# Shaping a minibinder against a Devosia N-acetyltransferase domain

The target was an N-acetyltransferase domain-containing protein from an unclassified Devosia, and the sequence may represent just one domain of it. The site spanned helices, strands and loops, mixing acidic, aromatic and other side chains.

Target sequence: MLIRPHARADADAIADILAAGWKQAYSQFMPRGFLAPRIDPAYRRAEIAEWLDDEFEPDTEALFVAEDENGIAGFIHMAMGDKGDVGAAGHVSLLYVDPDSQRRGIGRALLAEGVRWLAGKSPGPLALSAYADNPHRFAYAALGGIEAKRVRHGIDGTDVESVIYLWPDPSVLSG

Starting binder, 81 residues: GKEEVIEYYSKRFEEIKELAKKDAKEAFEKLRKLMKELKKVGEKSEELREVYKEFALKFIKFIFSNPSMRHLWMERMGAAM

Structure prediction before any mutation:
Amino acid sequence: MLIRPHARADADAIADILAAGWKQAYSQFMPRGFLAPRIDPAYRRAEIAEWLDDEFEPDTEALFVAEDENGIAGFIHMAMGDKGDVGAAGHVSLLYVDPDSQRRGIGRALLAEGVRWLAGKSPGPLALSAYADNPHRFAYAALGGIEAKRVRHGIDGTDVESVIYLWPDPSVLSG
Amino acid sequence: GKEEVIEYYSKRFEEIKELAKKDAKEAFEKLRKLMKELKKVGEKSEELREVYKEFALKFIKFIFSNPSMRHLWMERMGAAM
Repeated sequence: MLIRPHARADADAIADILAAGWKQAYSQFMPRGFLAPRIDPAYRRAEIAEWLDDEFEPDTEALFVAEDENGIAGFIHMAMGDKGDVGAAGHVSLLYVDPDSQRRGIGRALLAEGVRWLAGKSPGPLALSAYADNPHRFAYAALGGIEAKRVRHGIDGTDVESVIYLWPDPSVLSG
Repeated sequence: GKEEVIEYYSKRFEEIKELAKKDAKEAFEKLRKLMKELKKVGEKSEELREVYKEFALKFIKFIFSNPSMRHLWMERMGAAM
């Protein structure tokens, strides 16, 4: 397993994992109209390509991939900014592991790399947002994330809630 | 020149901040477009690249200082699994 910065050639794999992760984690609670394009690999591939070509800024954000013998198994997107207004220096914007590669410590390894990136850019607390109805979110509490805030979103007439996890000292994640 | 780029993009950024008070979705899309334009401008010289970097930080700070803009960022990118 290799954790490395993304390359442009990774775009389709990242998009496919994002679509698959959304389908796996959010299909039971996310409104159908909102979910549909976000679990469509073609839509996600166009979206990620445009983002990486036109918007991605390495001075304020980072994208790392986990690569094994079968290809890209997961990715993490880090960004500066106080997500949730909880005093964070930066945050995990996206963290997804291919459903077929889960329970191999890949998510933990990606988090460790993201924390090292943030420490080099702007040392300070780390925030992470996860949907409240997402059963995977309890892994963040098990890793020492503190539930700092909840935020409500009106999505297509449905009230969807996020939990903001905070690590005041995120070095506990990098080892 | 550098001063003209700073003046132009500062004015457009202030307009976007005012728009966000009444239409956060349109303001978010305009800010994304402004970031893309300024990134291209920043590729023209090292001097303009520094202008772009300064604005990029301002844009991120604004997004995360405004609840509606933070929400739109989260919708666009999703959340951690």

All structures and outcomes here are computational predictions, untested by experiment. The starting binder could not be placed reliably on the target. Each mutant was made from the best design so far and compared with it, and every swap was in the binder.

## 1. M77Y + A80K

M77Y + A80K ranked worse and was dropped. The swaps put an aromatic ring in helix 4 and a positive charge in the tail loop. Neither this mutant nor its parent had a dependable pose, so contacts could not explain the result.

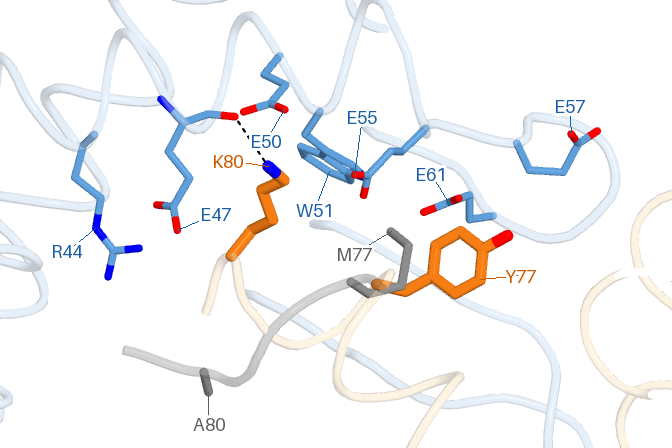
M77Y + A80K near target E47, W51 and E55, with the old binder laid onto the new pose, old side chains gray, new ones orange and target residues blue. Each close-up shows one of several predicted models, with close polar atoms joined by dashes; the description keeps to bonds found in a majority of the models.

## 2. R70F + M81Y

R70F + M81Y ranked about the same, so the starting design stayed. In helix 4, F70 lay against target K83, V151 and H153. The terminal Y81 hydrogen-bonded to target Q24, Q102 and H136 and rested against A25 and Y96. These plausible contacts brought no predicted advantage.

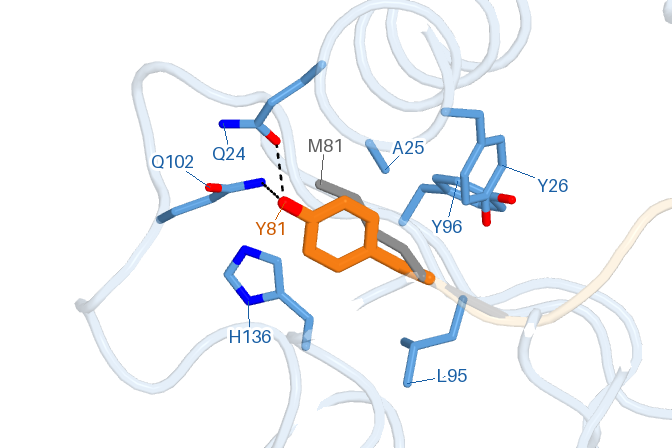
M81Y with target Q24, A25, Y96, Q102 and H136.

## 3. H71I

H71I was predicted to bind better and became the best design so far. The new isoleucine in helix 4 only grazed target V151 and H153. A nonpolar, more helix-friendly residue may have suited this spot, but such light contact explained little of the gain.

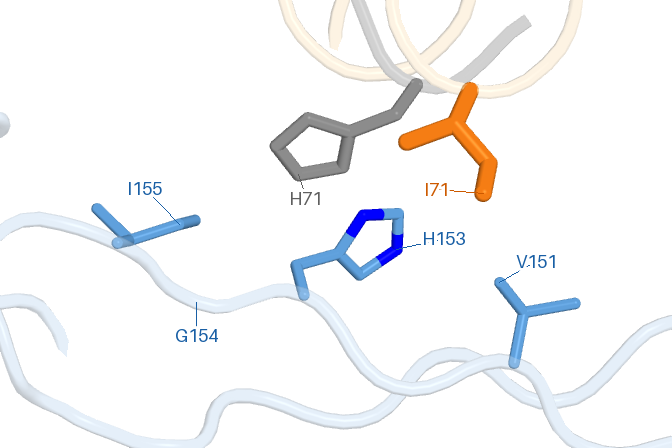
H71I beside target V151 and H153.

## 4. R12K + Y52K

With R12K + Y52K, the modelled interaction got much stronger, and both swaps were kept. Position 12, in helix 1, made no lasting target contact either way. In helix 3, Y52 had hydrogen-bonded to target E57, whereas K52 formed salt bridges with E57 and D59. Matching this acidic loop with a positive charge was the likelier cause, although the swaps came together. Binder I60 also gained contact with target M80, while binder K53 lost its salt bridge to D59.

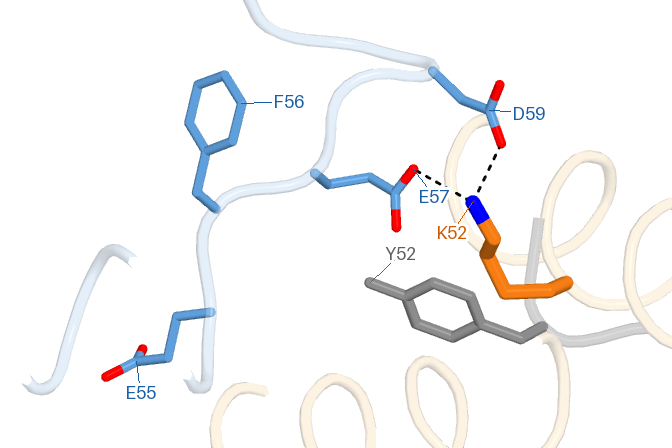
Y52K facing target E57 and D59.

## 5. I71V + A79L

I71V + A79L was a much poorer predicted binder and was discarded. I71 had by now settled against target H153, a contact the shorter valine lost. In the tail, L79 kept alanine's contacts and added target S129, but the neighbouring binder A80 lost its backbone hydrogen bond to target Y26. Lost packing at 71 or a disturbed tail could have been responsible.

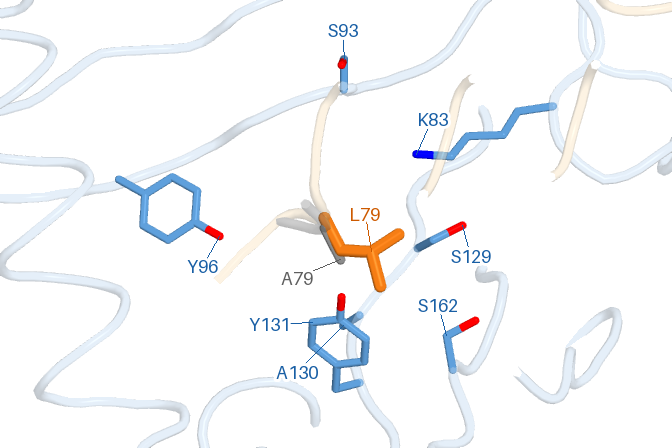
A79L among target Y96, S129, A130 and Y131.

## 6. L57F + A79I

L57F + A79I was expected to hurt binding and was not kept. In helix 3, F57 touched target T60 and M80 just as leucine had. I79 added contact with target S129 and a backbone hydrogen bond with S93. The contacts did not explain the decline, though both mutants that enlarged position 79 had ranked worse.

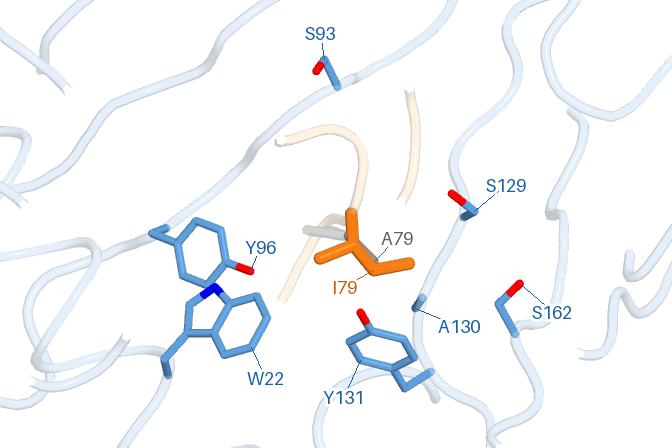
A79I near target S93, Y96, S129 and Y131.

## 7. R70K + M77I

R70K + M77I ranked far worse and was rejected. In helix 4, R70 had leaned on target D85 and M77 on target W51, but the mutant had no reliable pose. Branched isoleucine may have fitted beside the tryptophan less well than flexible methionine, though neither swap was tried alone.

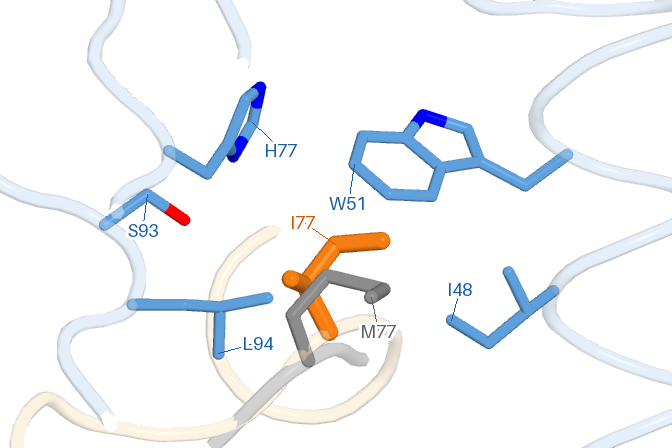
M77I near target I48, W51 and L94.

## 8. P67E + M74E

P67E + M74E was predicted to bind far better and became the best design so far. Both swaps lay in helix 4. Proline had made no consistent contact, whereas E67 reached target V151. M74 had simply rested against target K83, but E74 formed a salt bridge with it and hydrogen-bonded to target S129, suggesting that an acid suited this polar patch.

In helix 2, binder R32 also gained a salt bridge to target E50, and R32 and M35 met target E55. The credit could not be divided between the swaps.

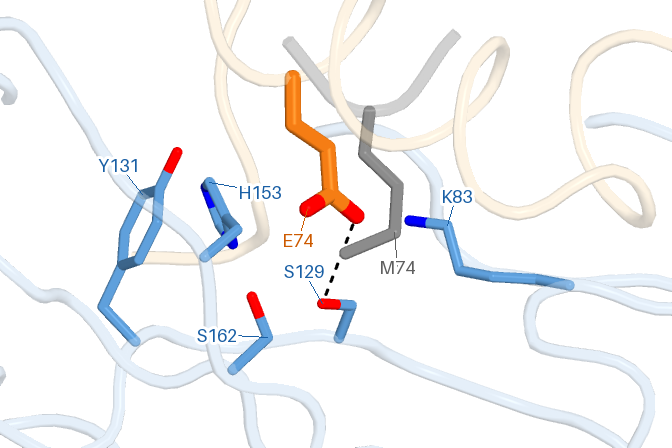
M74E with target K83 and S129.

## 9. A80K

A80K weakened the modelled interaction and was dropped. The tail alanine had nestled against target L128 and Y140, its backbone hydrogen-bonded to S129. The mutant adopted a different pose, with K80 beside target R44 and E47. The original, largely nonpolar niche probably could not accommodate a charge.

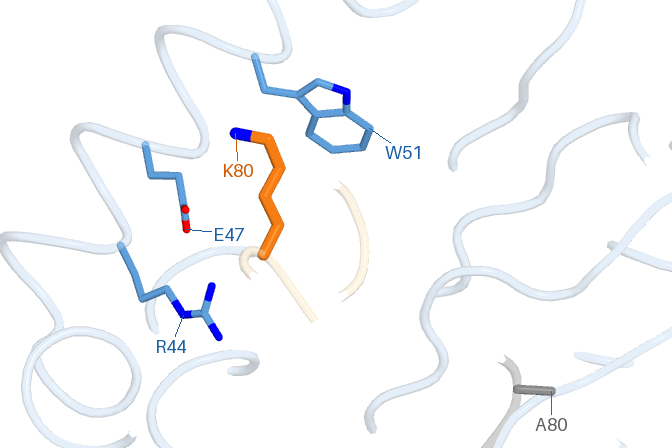
A80K near target R44, E47 and W51, with the old binder laid onto the new pose.

## 10. K52Y + L57V

K52Y + L57V was predicted to bind much worse and was set aside. Tyrosine traded the salt bridges with target E57 and D59 for a hydrogen bond to E57, and the shorter V57 touched target T60 but no longer M80. Binder K53 regained its salt bridge to D59, apparently without making up the loss. Either swap could have contributed.

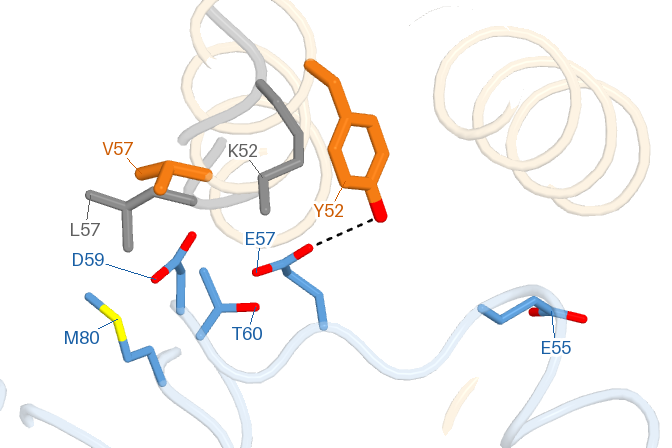
K52Y + L57V with target E57, D59, T60 and M80.

## 11. R76N

R76N ranked worse, leaving the best design so far unchanged. This helix 4 position kept its backbone hydrogen bond to target R44, but the short, neutral asparagine lost arginine's salt bridge to target E55. Binder R32 and M35 also left E55 as K36 moved in. The acidic patch seemed to favor a long, positive side chain at 76.

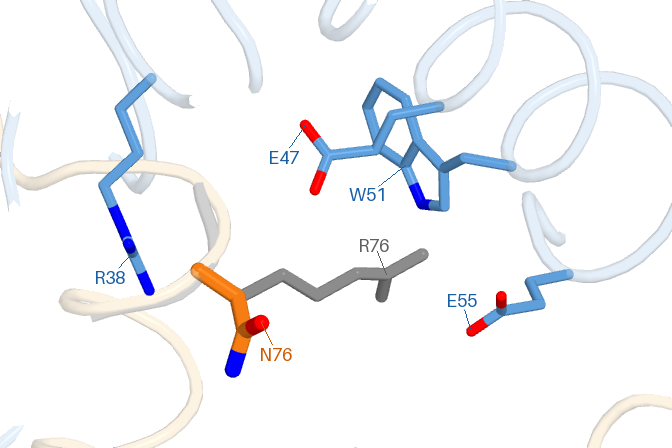
R76N near target E47, W51 and E55.

## 12. F64K

F64K made a far poorer predicted binder and was not kept. In helix 3, F64 had lain against target K83, H91 and S93, with a backbone hydrogen bond to G84. With lysine, the binder could no longer be placed with confidence. Losing the ring while bringing a positive charge near target K83 was a plausible cause.

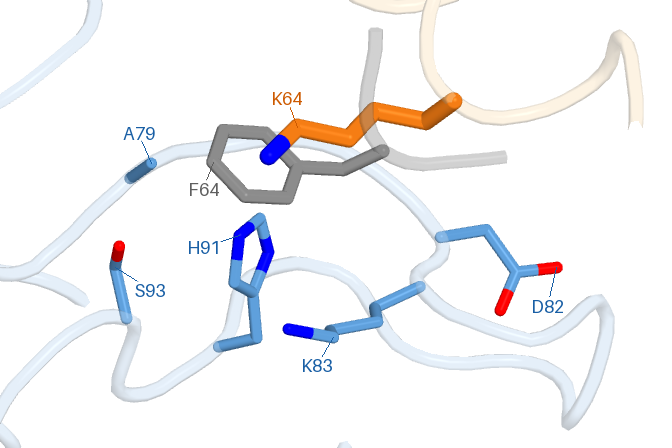
F64K near target K83, H91 and S93.

## 13. M81N

M81N was expected to hurt binding substantially and was discarded. The terminal methionine had fitted among target G21, A25, Y96 and H136. Asparagine still touched Y96 and hydrogen-bonded to target N134 and H136, but lost the packing against G21, A25 and H136. Polar bonds apparently could not replace a larger side chain filling this space.

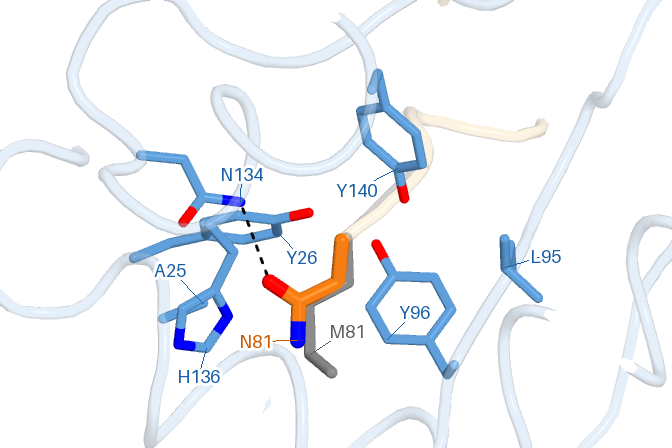
M81N among target A25, Y96, N134 and H136.

## 14. R70T + A80M

R70T + A80M left predicted binding about unchanged and was not adopted. R70 had only skimmed the target, and T70 lay against target K83. The binder's new M80 extended alanine's contacts to target V92, L94, L95 and A130. However, binder M81 lost its contact with target A25 and its backbone bond to L95. Position 80 seemed to tolerate nonpolar bulk, perhaps at its neighbour's expense.

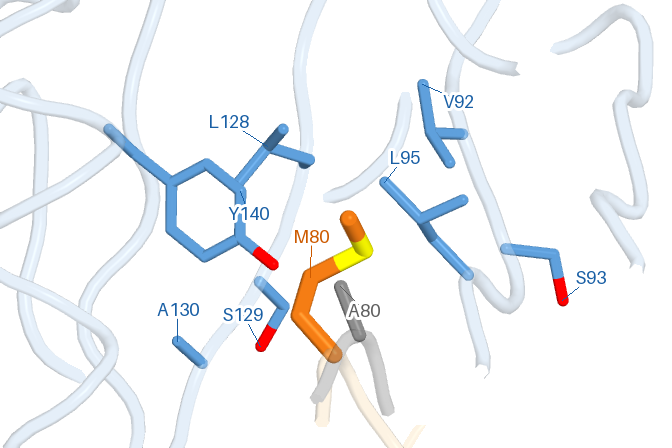
A80M among target V92, L95, L128 and Y140.

## 15. K52A

With K52A, the modelled interaction got much weaker, so lysine stayed. Alanine lost the salt bridges to target E57 and D59 and made no lasting contact of its own. This single swap isolated the value of K52 and, together with the tyrosine results, supported charge pairing as the explanation.

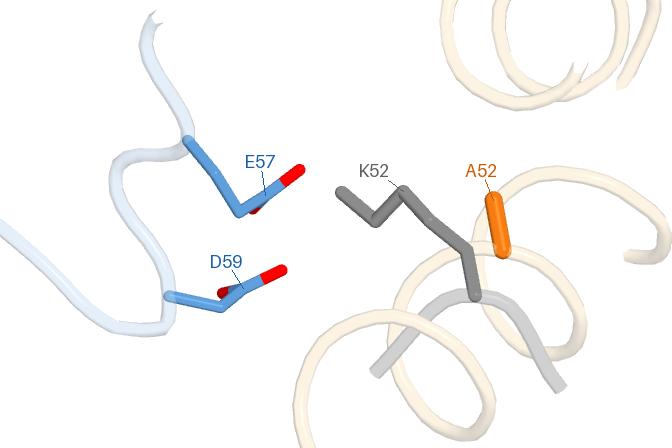
K52A opposite target E57 and D59.

## 16. I60Y

I60Y was predicted to bind worse and was dropped. In helix 3, isoleucine had touched target T60, E61, A79 and M80. Tyrosine gained a hydrogen bond to E61 but lost T60 and M80. A compact nonpolar side chain seemed to fit better than a long, polar-tipped ring.

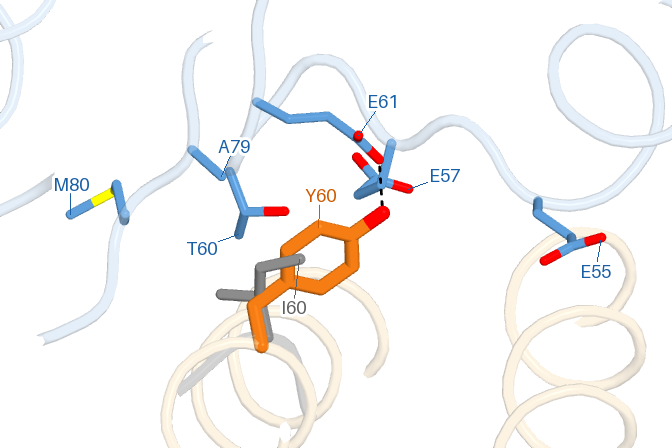
I60Y near target T60, E61, A79 and M80.

## 17. K61D + S65G

K61D + S65G ranked much worse and was rejected. In helix 3, K61 had only brushed target G81, and S65 target D82 and D85, while neither replacement made a persistent contact. Such faint contacts hardly explained the drop. Aspartate and glycine may have destabilized the helix, or the acidic target loop may have repelled the new charge.

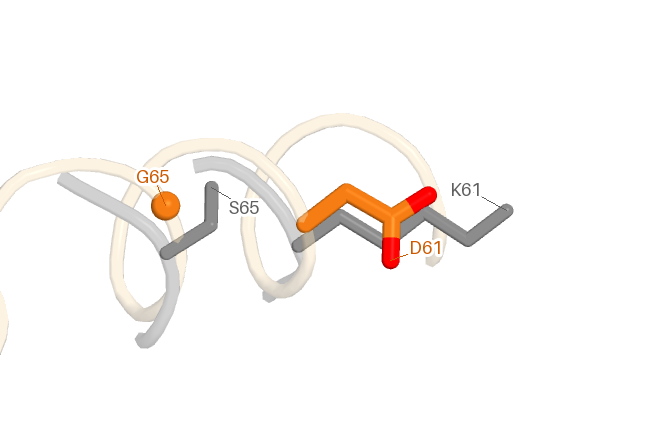
K61D + S65G, with the old binder laid onto the new pose and no target residue close enough to be drawn.

## 18. K36R + F64Q

K36R + F64Q was a poorer predicted binder and was not kept. In helix 2, K36 had formed a salt bridge with target D54, whereas R36 paired with target E50 and E55, and binder R32 lost its bridge to E50. Q64 hydrogen-bonded to target H91 but lost contact with S93. The decline was consistent with a preference for phenylalanine at 64, though K36R may have contributed.

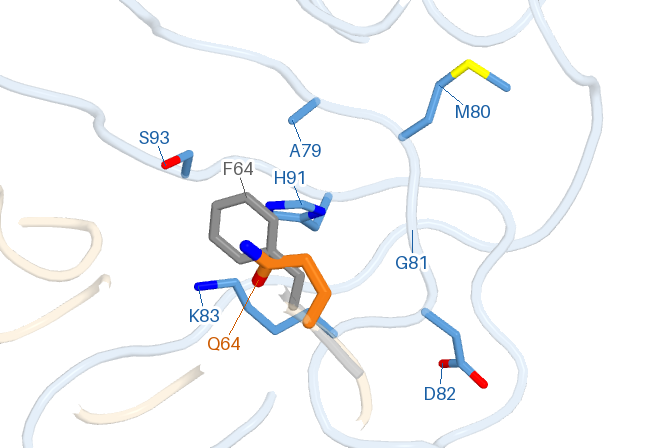
F64Q beside target G81, K83, H91 and S93.

## The resulting design

The best design overall was mutant 8, carrying R12K + Y52K + P67E + H71I + M74E. It ranked far better than the start and had a confidently predicted interface.

Final binder: GKEEVIEYYSKKFEEIKELAKKDAKEAFEKLRKLMKELKKVGEKSEELREVKKEFALKFIKFIFSNESMRILWEERMGAAM

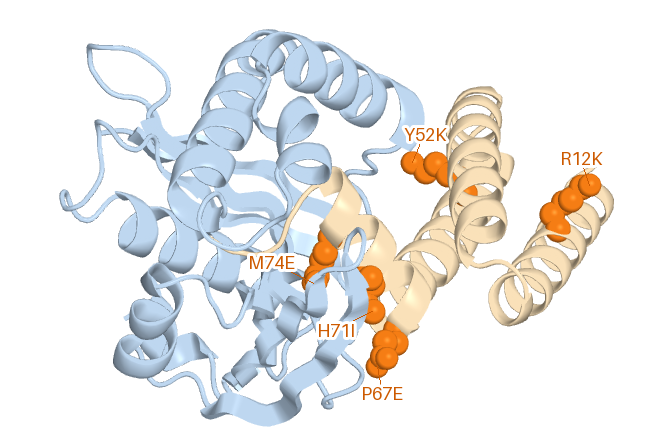
The final complex, with the target pale blue, the binder pale orange and side chains that differ from the start as orange spheres.

## What the predictions favored

The predictions favored positive binder side chains along the target's acidic stretch, above all K52 facing E57 and D59, and also R76 facing E55. Binder R32 and K36 paired with acids nearby but readily changed partners. Target K83 appeared to suit an acid at binder position 74, although E74 was only introduced together with E67.

Elsewhere, the models favored nonpolar side chains of suitable shape: compact I60 against target M80, aromatic F64 against H91, I71 against H153 and long M81 between A25 and Y96. Binder L57, M77 and the small A79 were also worth retaining, though they were only changed in paired swaps. Position 80 accepted alanine or, in one paired mutant, methionine.

The changes to avoid were removing the positive charge at 52 or 76, placing lysine at 64 or 80, tyrosine at 60 or asparagine at 81, and combining aspartate at 61 with glycine at 65. New hydrogen bonds did not rescue predicted binding when they came at the cost of packing or salt bridges.